# Side-chain choices in a nanobody designed against RelE

The starting design is a 116-residue nanobody (VHH), modelled against a helix and a neighbouring strand of the bacterial addiction module toxin RelE.

Target sequence: MRFEFKPSFDRSVKALHGEEKEEIKKIAIQAIDILSQDRLMHKGIGLKRLKGSFWEIRKGLKARVLFKWEGDLVEFILAGDHNDVKRYIKAI

Starting design: QLQLVESGGGLVQAGGSLRLSCTASGSTSDMGWFRQGPGKEREFVAYIFWDDGSKYYADSVKGRFTISRDNAKNTLYLQMNSLKSEDTAVYYCAAQDPLNGRRLVWGKGTRVTVSS

Structure prediction before any mutation:
Amino acid sequence: MRFEFKPSFDRSVKALHGEEKEEIKKIAIQAIDILSQDRLMHKGIGLKRLKGSFWEIRKGLKARVLFKWEGDLVEFILAGDHNDVKRYIKAI
Amino acid sequence: QLQLVESGGGLVQAGGSLRLSCTASGSTSDMGWFRQGPGKEREFVAYIFWDDGSKYYADSVKGRFTISRDNAKNTLYLQMNSLKSEDTAVYYCAAQDPLNGRRLVWGKGTRVTVSS
Repeated sequence: MRFEFKPSFDRSVKALHGEEKEEIKKIAIQAIDILSQDRLMHKGIGLKRLKGSFWEIRKGLKARVLFKWEGDLVEFILAGDHNDVKRYIKAI
Repeated sequence: QLQLVESGGGLVQAGGSLRLSCTASGSTSDMGWFRQGPGKEREFVAYIFWDDGSKYYADSVKGRFTISRDNAKNTLYLQMNSLKSEDTAVYYCAAQDPLNGRRLVWGKGTRVTVSS
């Protein structure tokens, strides 16, 4: 499993503050941890397919990480809340 | 191309300590430690974010392990105290390359064996 962090992801994380930023960092670490495993059918995470190869991983009510998943490549696209992810998906 | 070289692994008795080092060949942003125990999947251990230096630990290592970095030496450390047999694993360094921040880069790993 290969992981890339897009500049958009880095910018979105840098723009976050306080507990939102902490939760997003935990989600990104959790995504690396879980998606590196070979057991795709046994997940305890808030994983949701959005459109095509785009997915979100979430924790709680607000924190979301958007990524693109094709084959063995995971590309972290942005971090934010539900509206940030929705806006991105609507624009593509 | 960013390269990561881990060192400091070895054989240690339960209750003992080890310090792992990871030297990067160039600039890094976020860095962390992962491990793979015998017959297990690779799992998160500790991570440090570049932007504010915030540190995160797996629950299984909180209070026993400390992650730190020395930016002048391009080196990441993992201080492991109160080691348990469950900590036996190959420990991998990971780093995000800020110049080519498209990929998380992995080291080749260093073996830690904790004997009872």

Numbering runs sequentially along each chain rather than following an antibody scheme. All structures and binding effects here are computed estimates, and none has been tested experimentally.

Along the helix, binder Y47, F49 and Y56 gather around target I29, with F49 and Y56 also resting on target K25. Binder D51 and D52 pair with target lysines, and binder S54 hydrogen-bonds to K25. Further along, binder F34, L104 and W106 cover target I32, while binder F44 meets target I29 and D33. At the strand, binder R102 and L104 form backbone hydrogen bonds with target F5 and F3, respectively.

Each variant adds one mutation to the parent, meaning the best design so far, and is compared with it.

## 1. Y56I

Q: Where does the Y56I variant land relative to the parent?

A: Below it in predicted binding. Binder Y56 lies across target K25, K26 and I29, whereas the isoleucine variant has no reliably modelled position on the target. A short, branched side chain probably cannot cover the same stretch of helix.

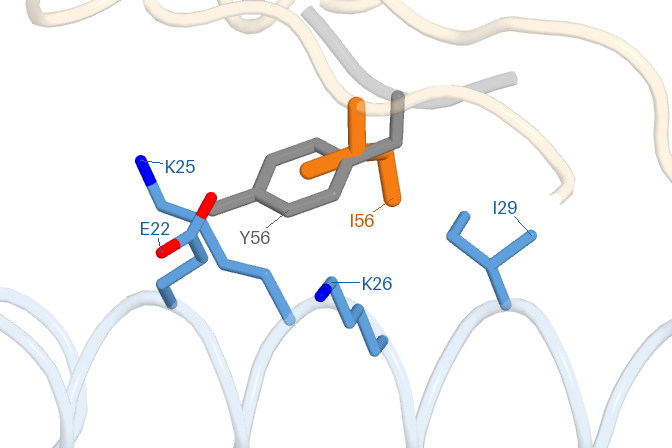
Y56I beside target E22, K25, K26 and I29, with the old side chain gray, the new one orange and target residues blue. Each close-up shows one of several predicted models, with close polar atoms joined by dashes; the description keeps to bonds found in a majority of the models.

## 2. L104F

Q: Would you expect L104F to loosen this binder's hold on the target?

A: Yes, the predicted hold loosens. Binder L104 nestles against target F3 and I32 while bonding to the F3 backbone. Phenylalanine leaves the binding arrangement uncertain. It is also hydrophobic, but its ring may be too bulky where the backbones meet.

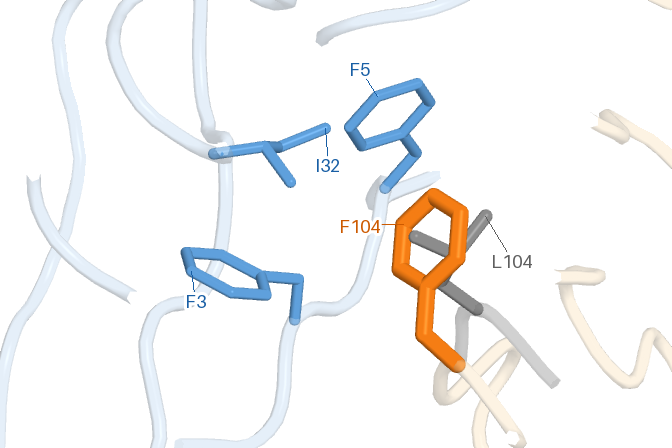
L104F with target F3, F5 and I32.

## 3. D52Y

Q: Claim: the D52Y variant is a better binder than the parent. Agree or disagree?

A: Disagree; it is predicted to bind worse. Binder D52 forms a salt bridge with target K25, and no dependable complex emerges with tyrosine. Losing the charge attraction is a plausible cause, though the added bulk could also matter.

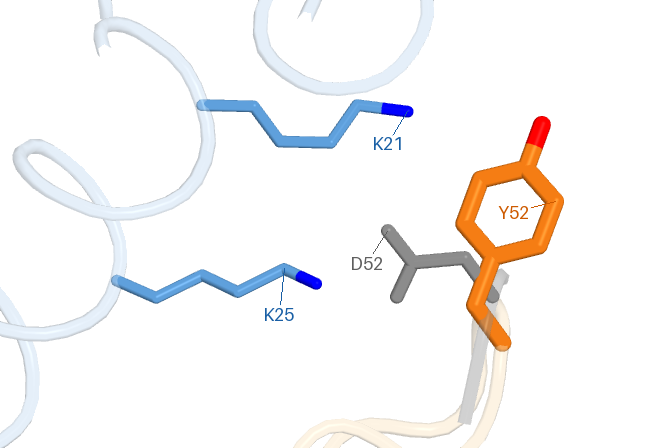
D52Y near target K21 and K25.

## 4. D51E

Q: Which tag fits the D51E variant: better, worse or tie?

A: A predicted tie, so the parent stays. Binder D51 forms salt bridges with target K21 and K25. Glutamate keeps only the link to K21, while binder Y56 gains a hydrogen bond to target E22. The position appears to tolerate extra length when the negative charge remains.

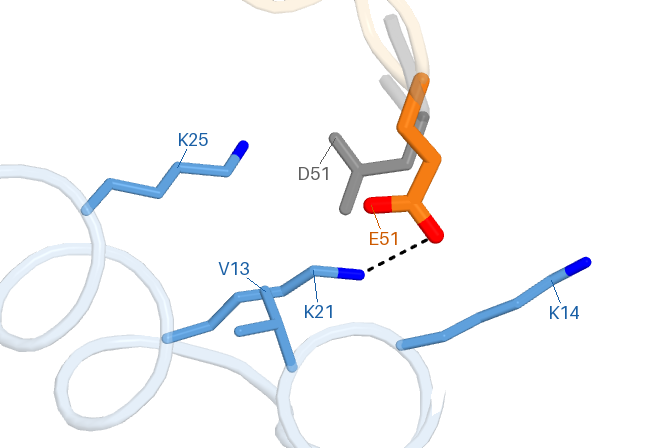
D51E among target V13, K14, K21 and K25.

## 5. F49I

Q: Where does F49I stand against the parent?

A: Below it, by prediction. The ring of binder F49 rests on target K25 and I29, but the isoleucine variant cannot be placed with confidence. Hydrophobic character alone seems insufficient, and the particular shape of phenylalanine may matter.

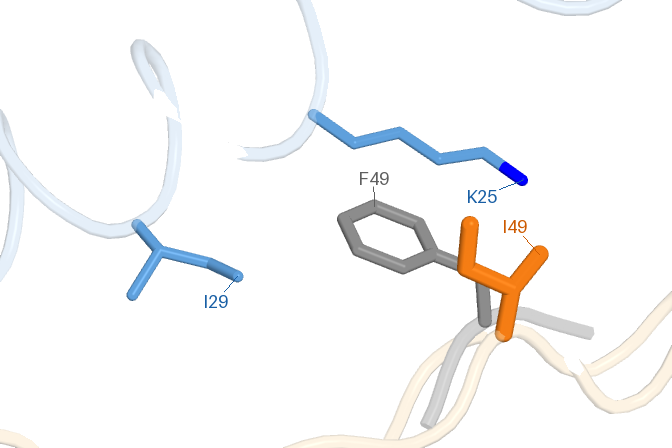
F49I laid onto the parent's pose, with target K25 and I29.

## 6. L104D

Q: Would you expect L104D to weaken the binder's grip?

A: Yes, the computed grip weakens. Leucine offers target F3 and I32 a nonpolar surface, and the aspartate variant finds no convincing fit. Burying a charge there would probably mean shedding water without gaining an oppositely charged partner.

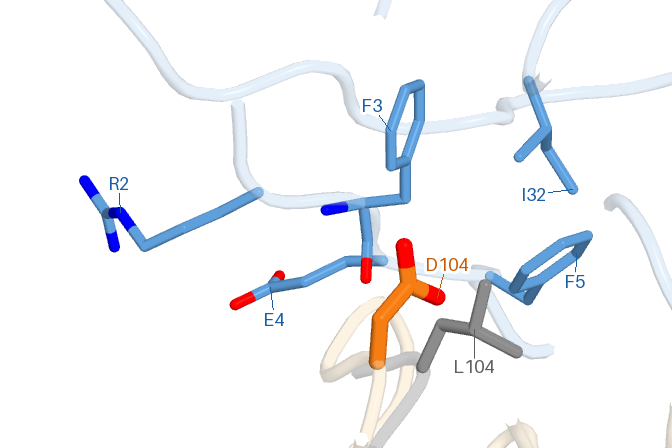
L104D superimposed on the parent's pose, with target R2, F3, E4, F5 and I32.

## 7. D51S

Q: Claim: D51S improves on the parent. Agree or disagree?

A: Disagree; modelled binding is worse. Serine cannot reproduce the aspartate's salt bridges to target K21 and K25, and its own contacts are uncertain. Since glutamate is tolerated, the likely missing ingredient is negative charge.

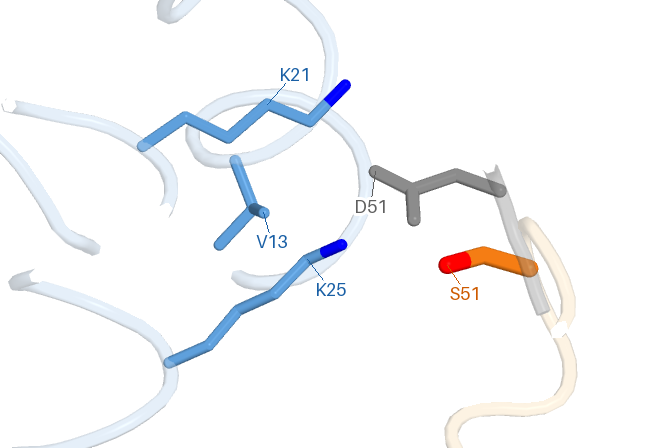
D51S with target V13, K21 and K25.

## 8. D51I

Q: Is the D51I variant better, worse or tied?

A: Worse in predicted binding. A hydrocarbon replaces the acid that pairs with target K21 and K25, and the model gives no trustworthy placement. Together with the serine and glutamate results, this suggests that the lysines favor an acidic partner.

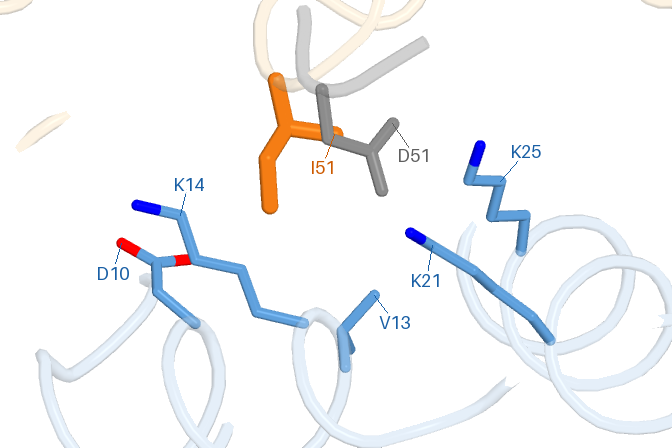
D51I with target D10, V13, K14, K21 and K25.

## 9. R103E

Q: Where does the R103E variant land relative to the parent?

A: Above it in predicted binding, and it becomes the new parent. Binder R103 leans on target E4. Glutamate keeps that contact and also lies against target R2, forming a salt bridge that plausibly outweighs repulsion from the nearby E4.

Elsewhere, binder Y56 gains a hydrogen bond to target E22 and binder R102 reaches target P7, although binder D52 now sits near the like charge of E22.

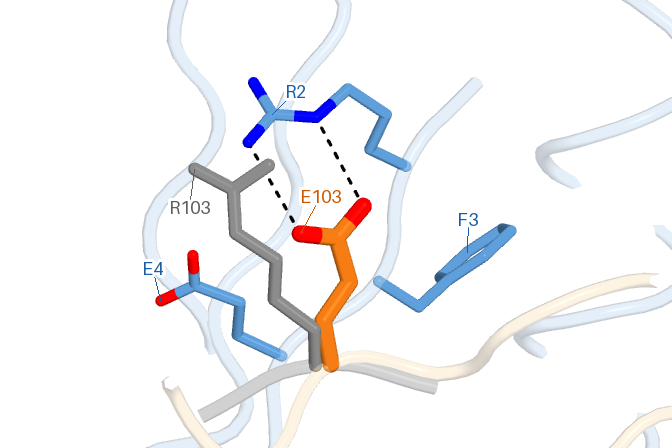
R103E alongside target R2, F3 and E4.

## 10. F49E

Q: Would you expect F49E to loosen the hold of the parent, which now carries R103E?

A: Yes, the predicted hold loosens greatly. Binder F49 covers target K25 and I29, while glutamate yields no dependable arrangement. An acid might seem a good match for lysine, but this spot probably needs a nonpolar face against I29 and the lysine's hydrocarbon stem.

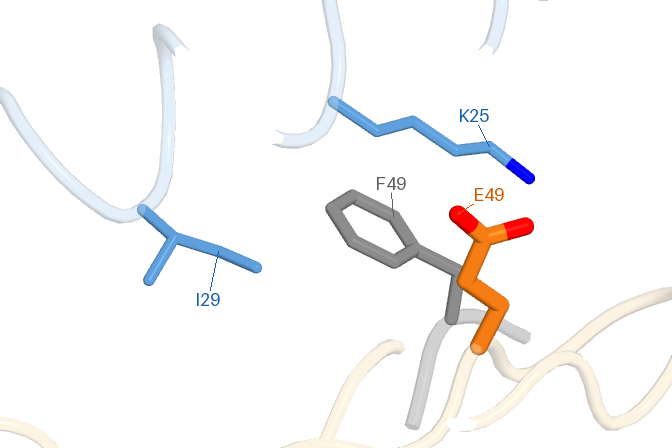
F49E laid onto the parent's pose, beside target K25 and I29.

## 11. F49Y

Q: Claim: the F49Y variant binds better than the parent. Agree or disagree?

A: Disagree; it is predicted to bind far worse. Tyrosine adds only a hydroxyl to the ring that meets target K25 and I29, yet the complex can no longer be modelled reliably. The hydroxyl may lack room or a partner, but there are no contacts to confirm this.

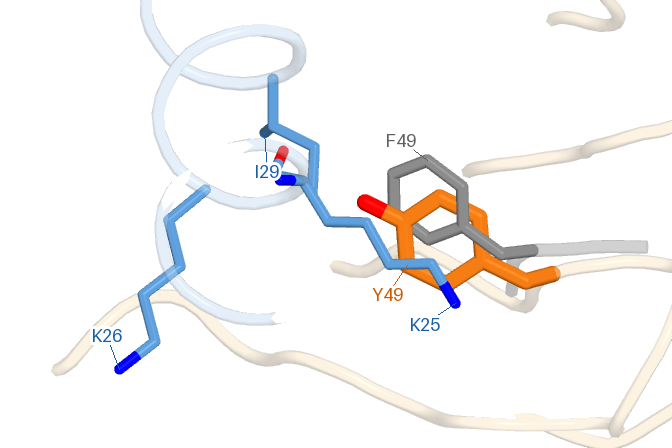
F49Y overlaid on the parent's pose, with target K25, K26 and I29.

## 12. Q96E

Q: How would you tag Q96E: better, worse or tie?

A: Worse, by a large predicted margin. Binder Q96 sits against target F5, and the glutamate variant has no well-defined placement. The side chains are similar in shape, so the likely problem is a negative charge beside the nonpolar ring.

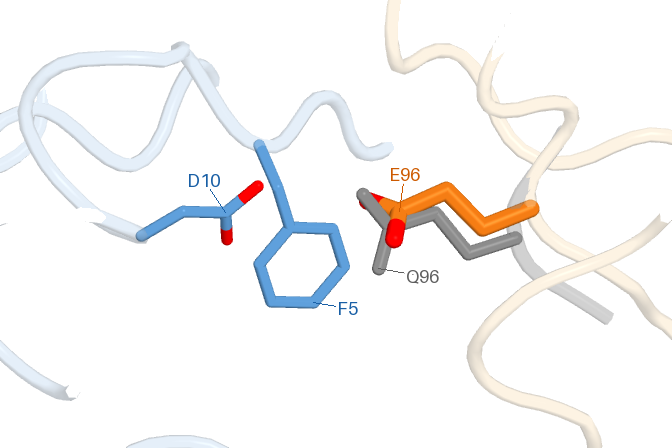
Q96E near target F5 and D10.

## 13. Y47S

Q: Where does Y47S rank relative to the parent?

A: Far below it in computed binding. Binder Y47 presses on target I29, and with serine the binder's position becomes uncertain. So small a side chain probably leaves a gap in the aromatic cluster around I29.

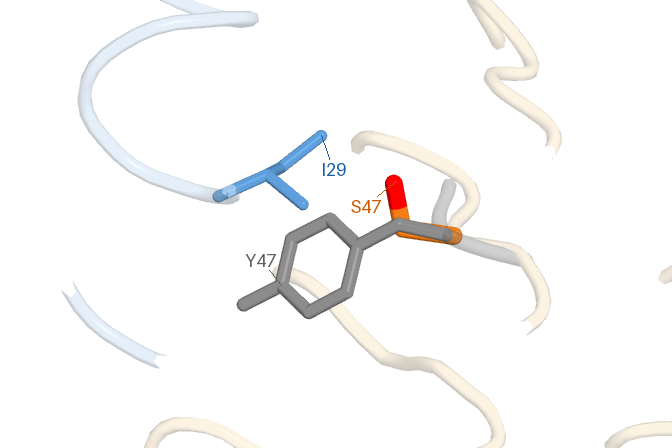
Y47S laid onto the parent's pose, with target I29.

## 14. Q96I

Q: Would you expect Q96I to loosen this binder's hold on the target?

A: No, the predicted hold tightens greatly, and Q96I joins R103E in the parent. Like glutamine, isoleucine contacts target F5, but its wholly nonpolar surface probably suits the ring better than an amide or acid does.

Binder R102 also gains a hydrogen bond to the backbone of target F5, and binder D51 now touches target K14. Binder F44 loses its packing against target D33.

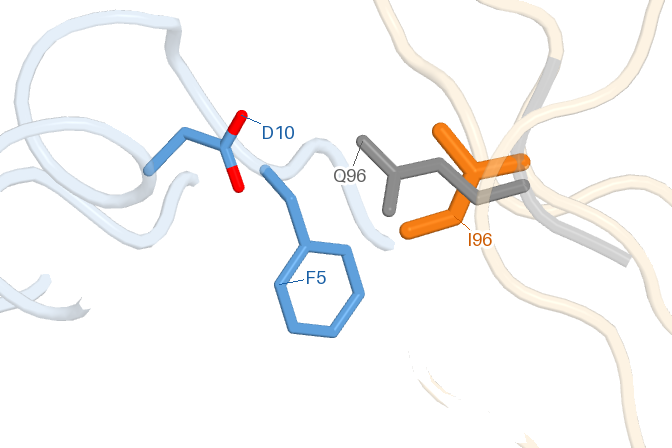
Q96I near target F5 and D10.

## 15. Y47L

Q: Claim: adding Y47L to the Q96I/R103E parent makes a better binder. Agree or disagree?

A: Disagree; predicted binding is far worse. Leucine still touches target I29, as tyrosine does, but binder F49 loses contact with I29 and binder D51 with target K14. The tyrosine may therefore help position its neighbours, a role that neither leucine nor serine seems to fill.

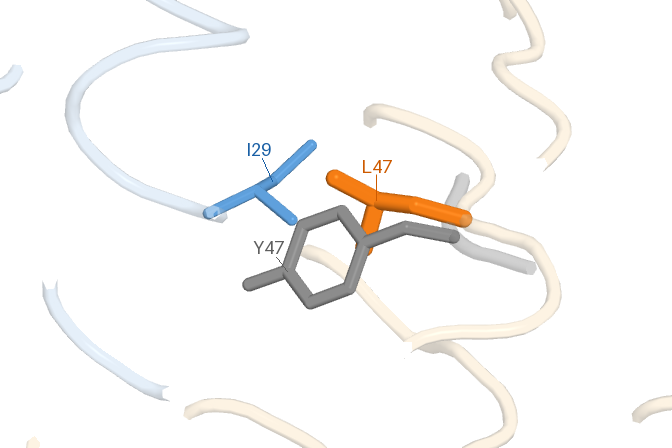
Y47L beside target I29.

## 16. F49M

Q: Better, worse or tie: which describes F49M?

A: Much worse, according to the prediction. The ring lying on target K25 and I29 gives way to a flexible chain, and no credible complex results. As with isoleucine, glutamate and tyrosine, the outcome suggests a site closely matched to phenylalanine.

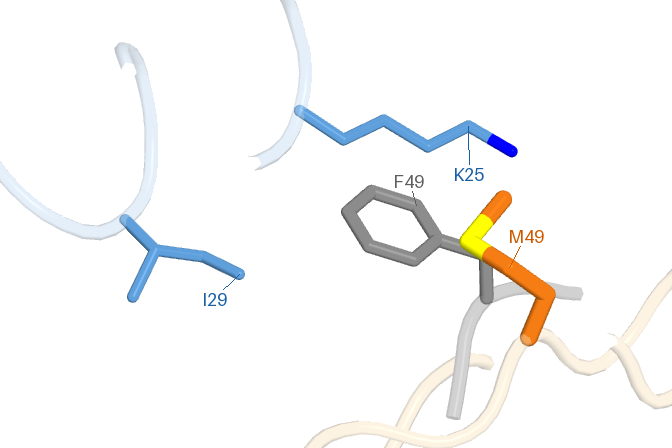
F49M with target K25 and I29.

## 17. G101N

Q: Where does the G101N variant land relative to the parent?

A: Above it in predicted binding, so the mutation is kept. Binder G101 only grazes target E4, whereas asparagine settles against it. A neutral, polar side chain plausibly extends the interface along the strand without bringing another negative charge near E4.

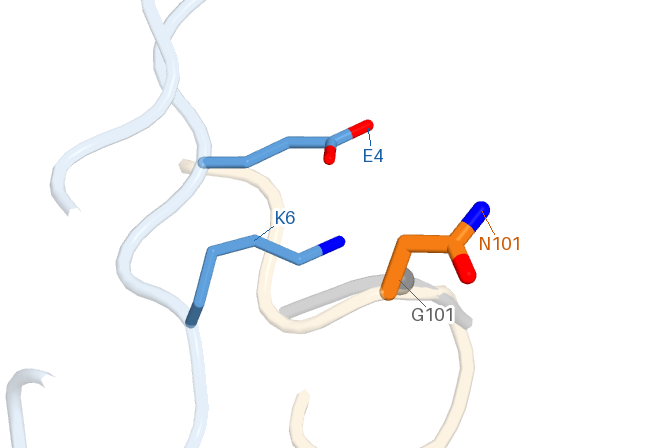
G101N beside target E4 and K6.

## The resulting design

The best design of the series is Q96I/G101N/R103E. It is predicted to bind far better than the starting design, and its interface is modelled with confidence. All three mutations lie in the binder loop that faces the target's N-terminal strand.

Final sequence: QLQLVESGGGLVQAGGSLRLSCTASGSTSDMGWFRQGPGKEREFVAYIFWDDGSKYYADSVKGRFTISRDNAKNTLYLQMNSLKSEDTAVYYCAAIDPLNNRELVWGKGTRVTVSS

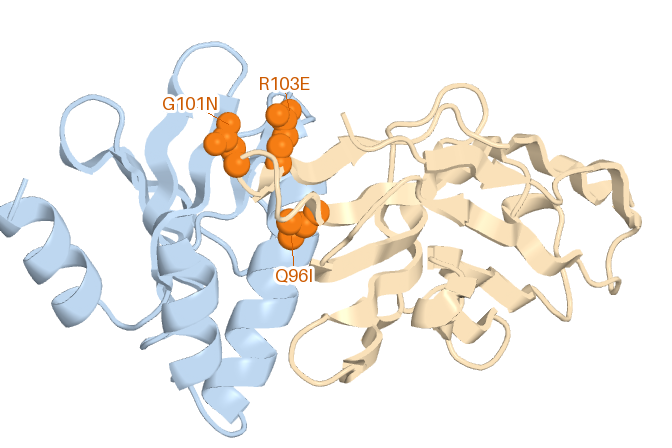
The whole final complex, with the target pale blue, the binder pale orange and the Q96I/G101N/R103E side chains as orange spheres.

## What RelE wants from a binder

On the helix, the predictions favor aromatic cover over target I29 and the stem of K25, supplied by binder Y47, F49 and Y56. Every replacement tried at these positions lowers predicted binding, even the conservative F49Y. Beside this cluster, they favor acids at binder positions 51 and 52 to meet target K21 and K25, with either aspartate or glutamate serving at 51.

Along the strand, the favored design pairs the backbones of binder R102 and L104 with target F5 and F3. Leucine is preferred at binder position 104, against target F3 and I32, and isoleucine at 96, against target F5. The strand's charged residues appear to suit polar partners, with binder E103 meeting target R2 and binder N101 resting on target E4.

The predictions argue against acids at the nonpolar contacts of binder positions 49, 96 and 104, against a bulky ring at 104, and against removing the charge at 51 or 52 or the rings at 47, 49 and 56.